User: The target is the polymerase beta nucleotidyltransferase domain-containing protein from the PVC group.

Target sequence: MSVNLDKLPQAVEALVRLGARRVILFGSAAECPEKANDIDLAVEGIPDSRILDADVELMKILECPFDLVSRDMSPRFYDIVRDYGRVLHG

Starting nanobody, numbered sequentially: QVQLQESGGGLVQAGGSLKLSCTASGLTSSITSMGWFRQIARKKREFVASINTIDGSTNYLDSVKGRFIISRDDAKNTLYLQMNSLKPEDTAVYYCAAVSREKTDDGWRSRMYWGQGTQVTVSS

Backbone model:
């Protein structure tokens, strides 16, 4: 099932409200949106204590499968994604 | 790593009730939230209800608030949706979803899983 990126601005706004200073789209949705099956996001700035709130917001807003990676929780992977991904905010 | 299986769908008259179930298996201890979505024919899936498995807080789509009740039985790893006062507009395939916090090589990430769906048909 392909994803619809129309909700992505709303998702970014929710992440920013939770403290995100940077939001990066990566994976197939960034490279080939018409064939993507999920939305992969990486964030910087959301405190660990609020990541669960971010999960709930993304679940409600995106209405499709997603992965969420935090710089604080996965710093090496975040650094790799920063090099390849599409910056949506920050 | 998480499998979800819905049941309880069927045909019901307007004004009637159904209770949907979703059983989670696999790495269920890492699930942090669960929810229900529905897909009305030829439309995008839409959010219906969610529950935070840590603190029990719930959220509902405005059009179902007061009619639908989400709940969870932790011992059975089962999510429920009690659907009351059903309307023909509630006809859809209902999907269970879960968000899991999972270990990676150098940390953690959140990943969302989906069930296969169960059909609910509300006749007038």
């Amino acid at each position: 099932m392909s994803v619809n990126l129309d909700k992505l601005p709303q998702a970014v706004e929710a992440l920013v409200r939770l403290g995100a200073r940077r939001v990066i789209l990566f994976g197939s949705a960034a490279e080939c949106p018409e064939k993507a099956n999920d939305i992969d996001l990486a964030v910087e700035g959301i405190p660990d204590s609020r990541i669960l709130d971010a999960d709930v917001e993304l679940m409600k807003i995106l209405e499709c499968p997603f992965d969420l990676v935090s710089r604080d929780m996965s710093p090496r992977f975040y650094d790799i994604v920063r090099d390849y991904g599409r910056v949506l905010h920050g | 790593q998480v499998q979800l299986q819905e049941s309880g769908g069927g045909l019901v008259q307007a004004g009637g009730s159904l209770k949907l179930s979703c059983t989670a298996s696999g790495l269920t201890s890492s699930i942090t939230s669960m929810g229900w979505f529905r897909q009305i024919a030829r439309k995008k899936r839409e959010f219906v209800a969610s529950i935070n498995t840590i603190d029990g807080s719930t959220n509902y789509l405005d059009s179902v608030k007061g009619r639908f009740i989400i709940s969870r039985d932790d011992a059975k790893n089962t999510l429920y949706l009690q659907m009351n006062s059903l309307k023909p507009e509630d006809t859809a395939v209902y999907y269970c979803a879960a968000v899991s916090r999972e270990k990676t090589d150098d940390g953690w990430r959140s990943r969302m899983y989906w069930g296969q769906g169960t059909q609910v048909t509300v006749s007038s």

Every structure and binding outcome here comes from prediction, not measurement. Does S110I, in the binder's CDR3, make the binder–target association less stable?

Expert: Yes, association is predicted to become less stable. S110 hydrogen-bonds to the target's D55 and pairs backbone to backbone with its strand residue L68. The variant cannot be placed reliably on the target. Isoleucine lacks the hydroxyl and adds branched bulk, either of which could upset this polar spot. The starting design remains the template.

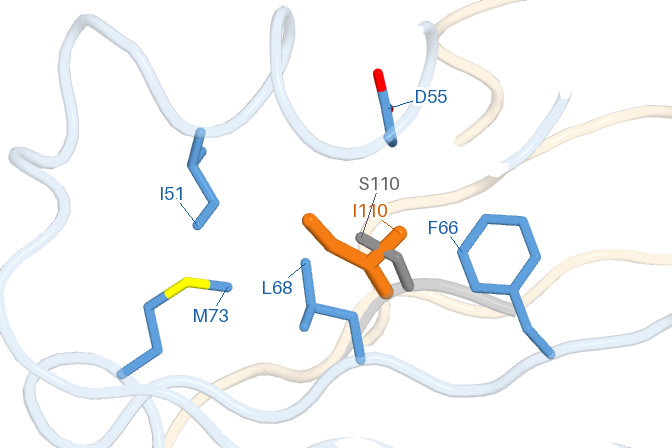
S110I beside target residues D55 and L68, with the old side chain gray, the new one orange and the target's residues blue. Here and below, any dashes link polar atoms that lie close in one sampled model; only those that persist from model to model count as bonds in the text.

User: How does R111G, next along CDR3, change affinity for the target?

Expert: It probably lowers it sharply, by the prediction. R111 forms a salt bridge with the target's D67, whereas the glycine variant has no dependable modelled position. Glycine removes the positive charge and loosens the backbone, so this variant alone cannot show which matters more.

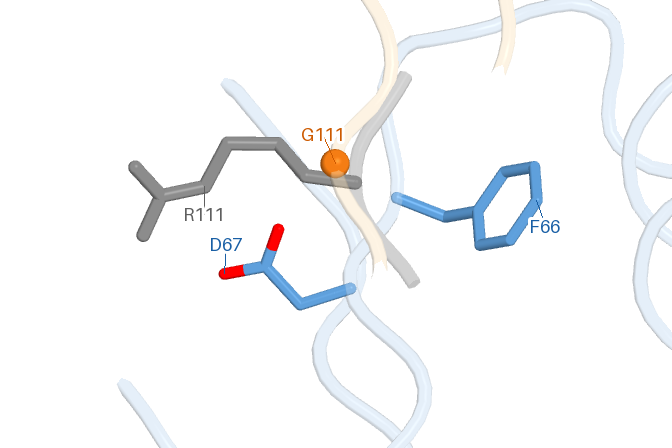
R111G laid onto the earlier design's pose, near target residues F66 and D67.

User: Is R111D likely to strengthen binding?

Expert: No, it is predicted to weaken it. Aspartate would put a negative charge where arginine pairs with the target's negative D67, and again the docking is uncertain. Repulsion is plausible, but glycine fares poorly without it, so the missing salt bridge is the likelier common cause.

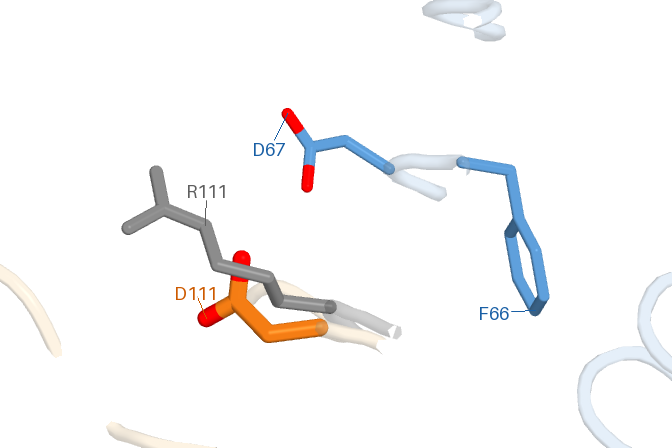
R111D beside target residues F66 and D67.

User: Does D106Y, also in CDR3, make the association less stable?

Expert: No, predicted stability is about the same. D106 rests against the target's S74 and R76, forms a salt bridge with R76, and hydrogen-bonds to the backbone of R76 and F77. Tyrosine gives these up and lies against F77 instead. The aromatic contact may offset the lost polar ones, but the template keeps D106.

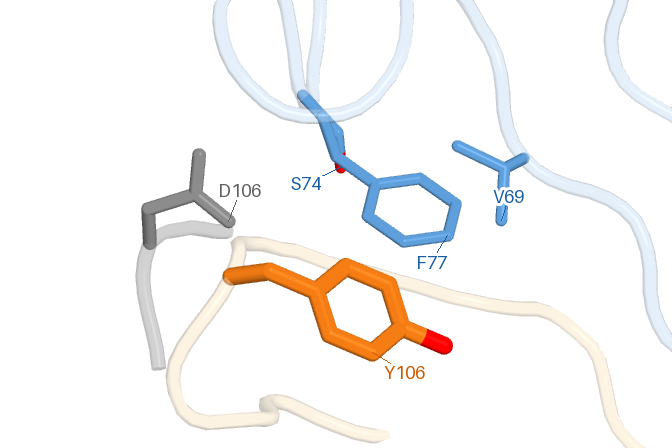
D106Y near target residues V69, S74 and F77, with the old binder laid onto the new pose.

User: How does R109E in CDR3 change affinity?

Expert: Predicted affinity drops. R109 only grazes the target's D67, L68 and V69, yet with glutamate the prediction settles on no convincing complex. A negative charge may be unwelcome so near D67. The template is unchanged.

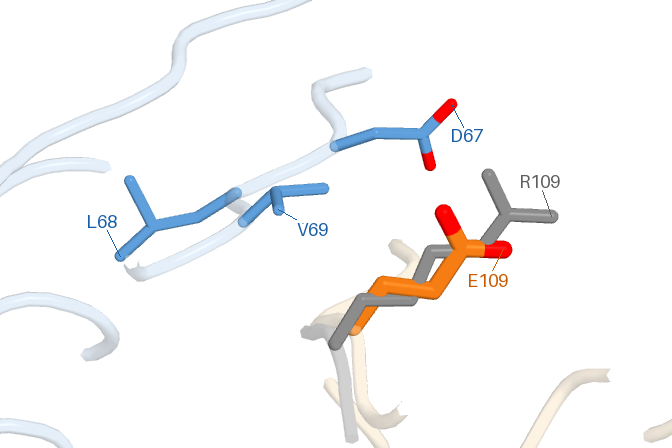
R109E beside target residues D67, L68 and V69.

User: Is S50A, in CDR2, likely to strengthen binding?

Expert: Yes, it is predicted to. Serine and alanine both just brush the target's M59, so the contacts do not explain the gain. A small nonpolar group may simply suit a neighboring methionine better than a hydroxyl does. S50A joins the template.

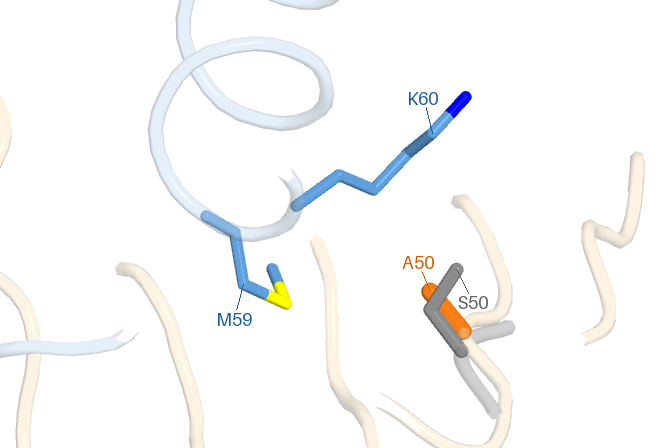
S50A near target residues M59 and K60.

User: Does T104S in CDR3 make the association less stable?

Expert: Yes, the modelled association becomes less stable. Neither threonine nor serine holds a consistent contact with the target here, and the binder's R109 even gains one with the target's V69. The contacts leave the loss unexplained, though threonine's methyl group might help shape the loop. T104 stays.

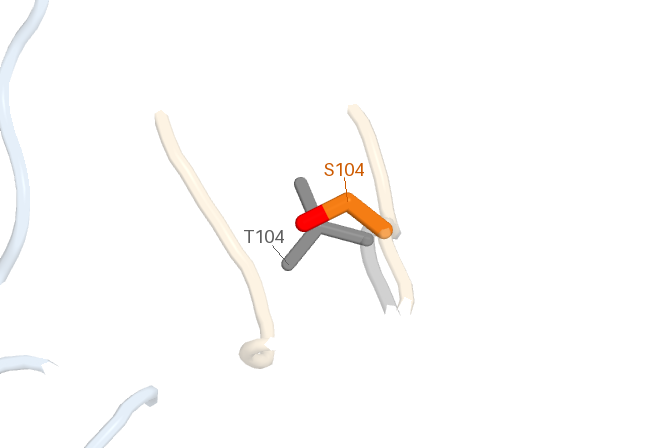
T104S, with no target residue close enough to be drawn.

User: How does N59E in CDR2 change affinity?

Expert: It is predicted to leave it about unchanged. The binder's N59 lies along the target's K60 and hydrogen-bonds to it. Glutamate turns that bond into a salt bridge but also comes close to the target's negative E57, so attraction and repulsion may cancel. The binder's W114 also loses touch with the target's M1. The template keeps N59.

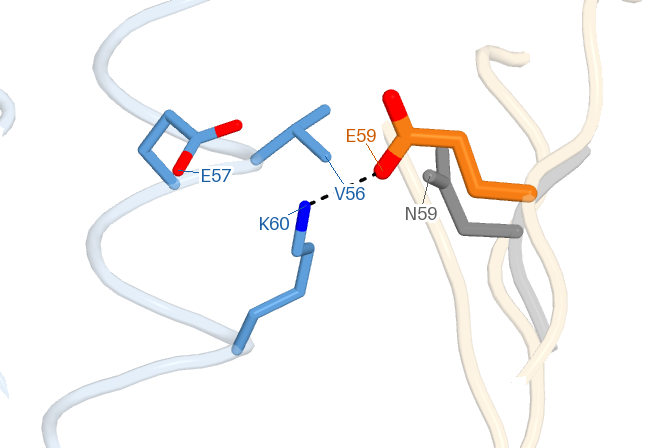
N59E near target residues V56, E57 and K60.

User: Is R111L likely to strengthen binding?

Expert: No, it is predicted to weaken it greatly. Leucine touches the target's D67, as arginine does, but cannot form the salt bridge. Contacts gained elsewhere, from the binder's R101 to the target's I51 and from R109 to D67 and V69, do not compensate. Together with glycine and aspartate, this suggests that the charge pair matters more than filling the space. R111 stays.

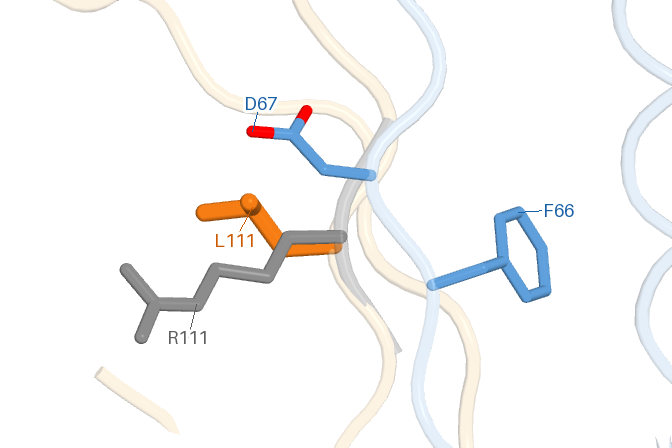
R111L beside target residues F66 and D67.

User: Does G107L in CDR3 make the association less stable?

Expert: No, computed stability is about the same. Glycine scarcely reaches the target's M73 and S74, while leucine settles against V69 and F77, and the binder's R101 picks up I51. However, the binder's F47 loses its backbone hydrogen bond to the target's E63, and R111 sits less snugly against D67. The gains and losses appear to balance, and the template keeps G107.

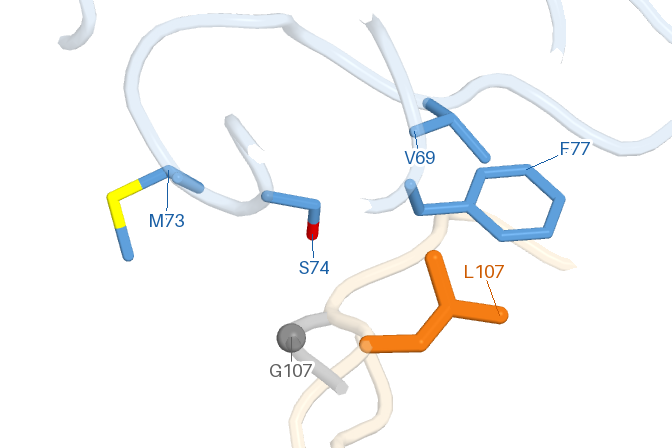
G107L among target residues V69, M73, S74 and F77.

User: How does S33Y, in CDR1, change affinity?

Expert: It is predicted to raise it. Serine hardly reaches V56 and M59 on the target's helix. Tyrosine lies across L52, D55, V56 and M59 and hydrogen-bonds to the backbone of L52. The binder's A50 now meets M59 too, although R45 and W114 lose contact with the target's M1. The ring probably covers a largely hydrophobic surface that serine leaves open, with the hydroxyl as an anchor. The template now carries S50A and S33Y.

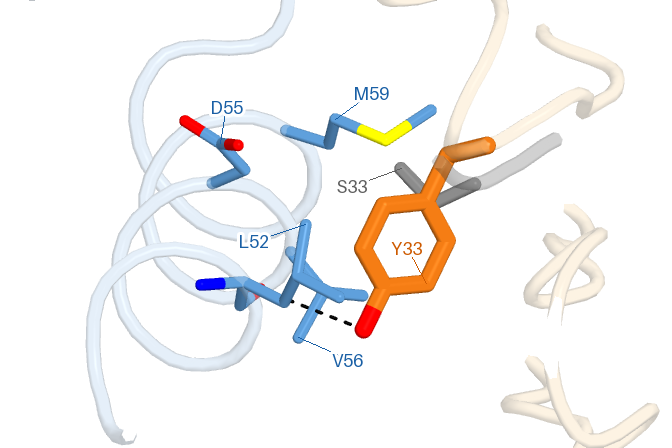
S33Y against target residues L52, D55, V56 and M59.

User: Is R109Y likely to strengthen binding?

Expert: Yes, that is the prediction. In this template R109 leans on the target's V69 alone, whereas tyrosine spans D67, V69 and F77. A broad ring plausibly suits the valine and phenylalanine without bringing negative charge toward D67, as glutamate would.

Nearby contacts shift as well. The binder's D106 gains a hydrogen bond to the target's S74 while W108 loses one, M112 trades M59 for C64, and V99 leaves F66. R109Y is added to the template.

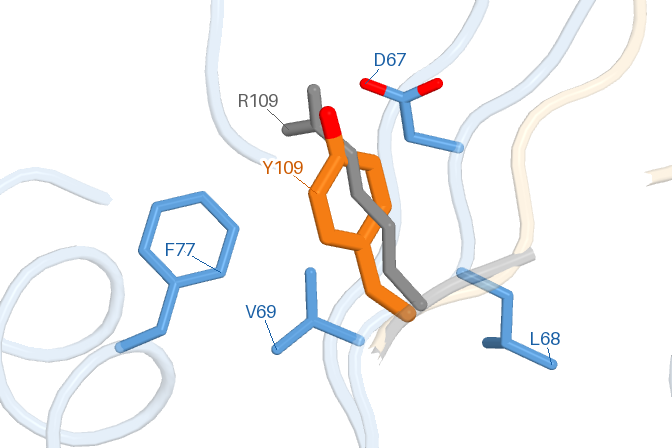
R109Y beside target residues D67, V69 and F77.

User: On this template, does R111L make the association less stable?

Expert: Yes, it is predicted to become much less stable. Arginine still lies against the target's D67 and forms the salt bridge, and with leucine there is now no trustworthy bound arrangement. The added tyrosines apparently cannot replace that charge pair, so R111 stays.

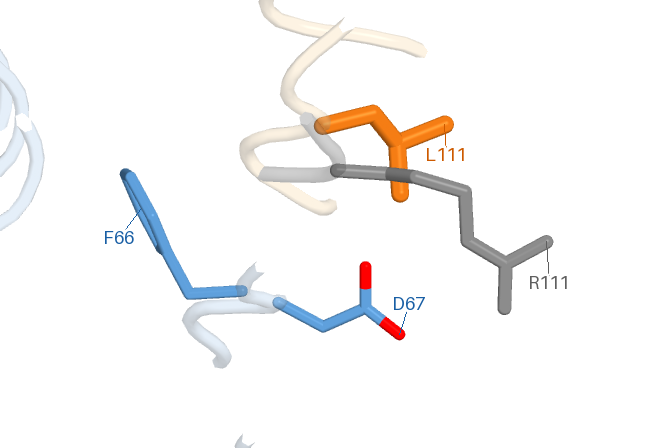
R111L on the updated template, near target residues F66 and D67.

User: How does Y109H change affinity?

Expert: It probably lowers it a great deal, going by the prediction. Histidine keeps contact with the target's D67 and V69 and adds a hydrogen bond to D67, but no longer reaches F77. Farther away, the binder's Y33 loses its hydrogen bond to L52 and its contacts with D55 and M59. New contacts from the binder's V99 to F66 and from D106 to S74 and F77 do not make up for this. The larger, less polar tyrosine seems to seat the whole binder better, and it stays.

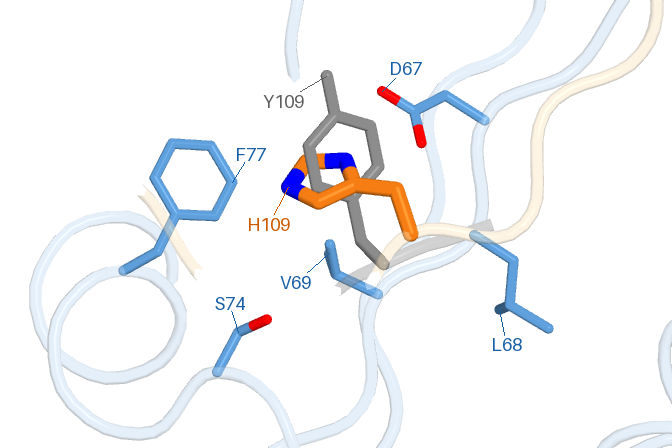
Y109H near target residues D67, V69 and F77.

User: Is G107M likely to strengthen binding?

Expert: No, it is predicted to weaken it markedly. Methionine reaches the target's V69, S74 and F77, where glycine makes almost no contact, and the binder's V99, R101 and W108 gain interactions too. But the binder's Y33 and A50 both lose the target's M59, and F47 loses its backbone hydrogen bond to E63.

Leucine costs that same bond, so bulk here may shift the binder. The penalty could be larger now because Y109 already occupies V69 and F77, although both the side chain and the template differ between these variants. G107 stays.

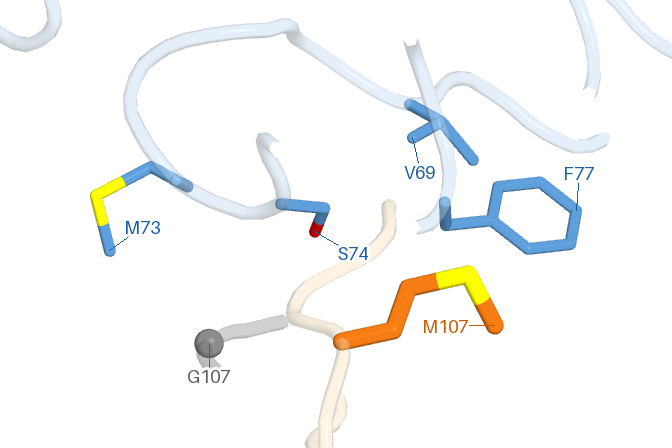
G107M among target residues V69, M73, S74 and F77.

User: Does D106S make the association less stable?

Expert: Yes, far less stable in the prediction. In this template D106 fits against the target's S74, P75 and R76, hydrogen-bonding to S74 and the backbone of R76. Serine touches only F77. The binder's T104 also loses its hydrogen bond to S74, W108 loses I51 and Y109 loses F77, while W108 regains a bond to S74 and M112 regains M59. Serine may be too short to hold this target loop and, unlike tyrosine on the starting design, offers little surface in exchange. D106 stays.

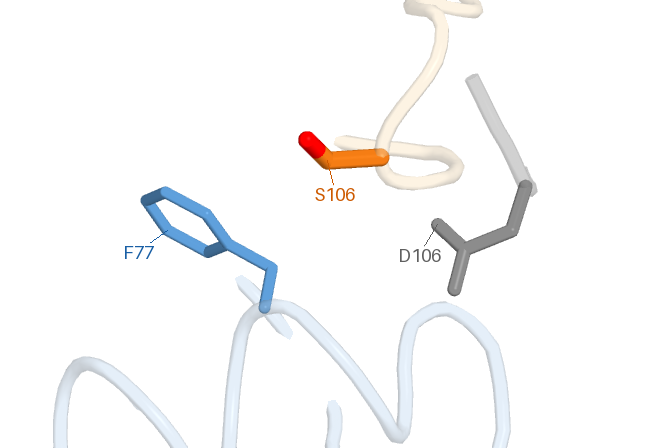
D106S near target residue F77, with the old binder laid onto the new pose.

User: Which design is best overall, and what does this target want from a binder?

Expert: The best carries S33Y, S50A and R109Y. It is predicted to bind far better than the start, with a confidently modelled interface.

Final sequence: QVQLQESGGGLVQAGGSLKLSCTASGLTSSITYMGWFRQIARKKREFVAAINTIDGSTNYLDSVKGRFIISRDDAKNTLYLQMNSLKPEDTAVYYCAAVSREKTDDGWYSRMYWGQGTQVTVSS

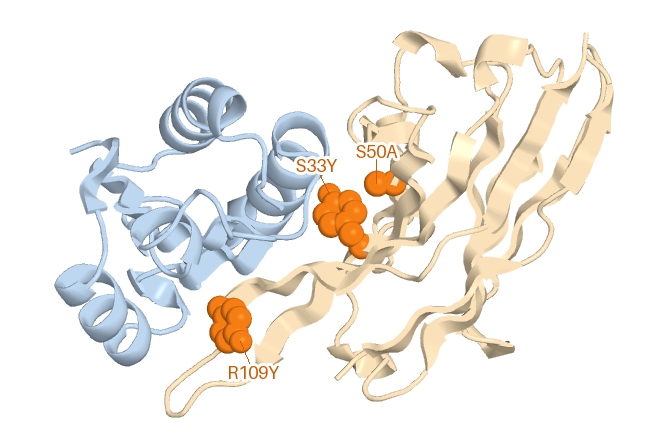
The whole final complex, with the target pale blue, the binder pale orange and the side chains that differ from the start as orange spheres.

The predictions favor a CDR3 that pairs with the target's strand, through backbone hydrogen bonds from S110 to L68 and from M112 to F66. Along that stretch they favor a small polar side chain at binder position 110, facing D55, and above all arginine at 111, facing D67.

They also favor tyrosine on two largely hydrophobic patches: binder position 33 over the target's L52, V56 and M59, and position 109 over V69 and F77. Alanine suits position 50 beside M59. Aspartate at 106 holds the target's S74 to R76 loop, although tyrosine does about as well on the starting design.

Mutations to avoid are those that remove the positive charge at 111, or that put isoleucine at 110, glutamate or histidine at 109, or serine at 104 or 106. Position 107 is best left as glycine, since added bulk there is neutral at best, and a new salt bridge from position 59 brings no predicted gain with the target's E57 so close.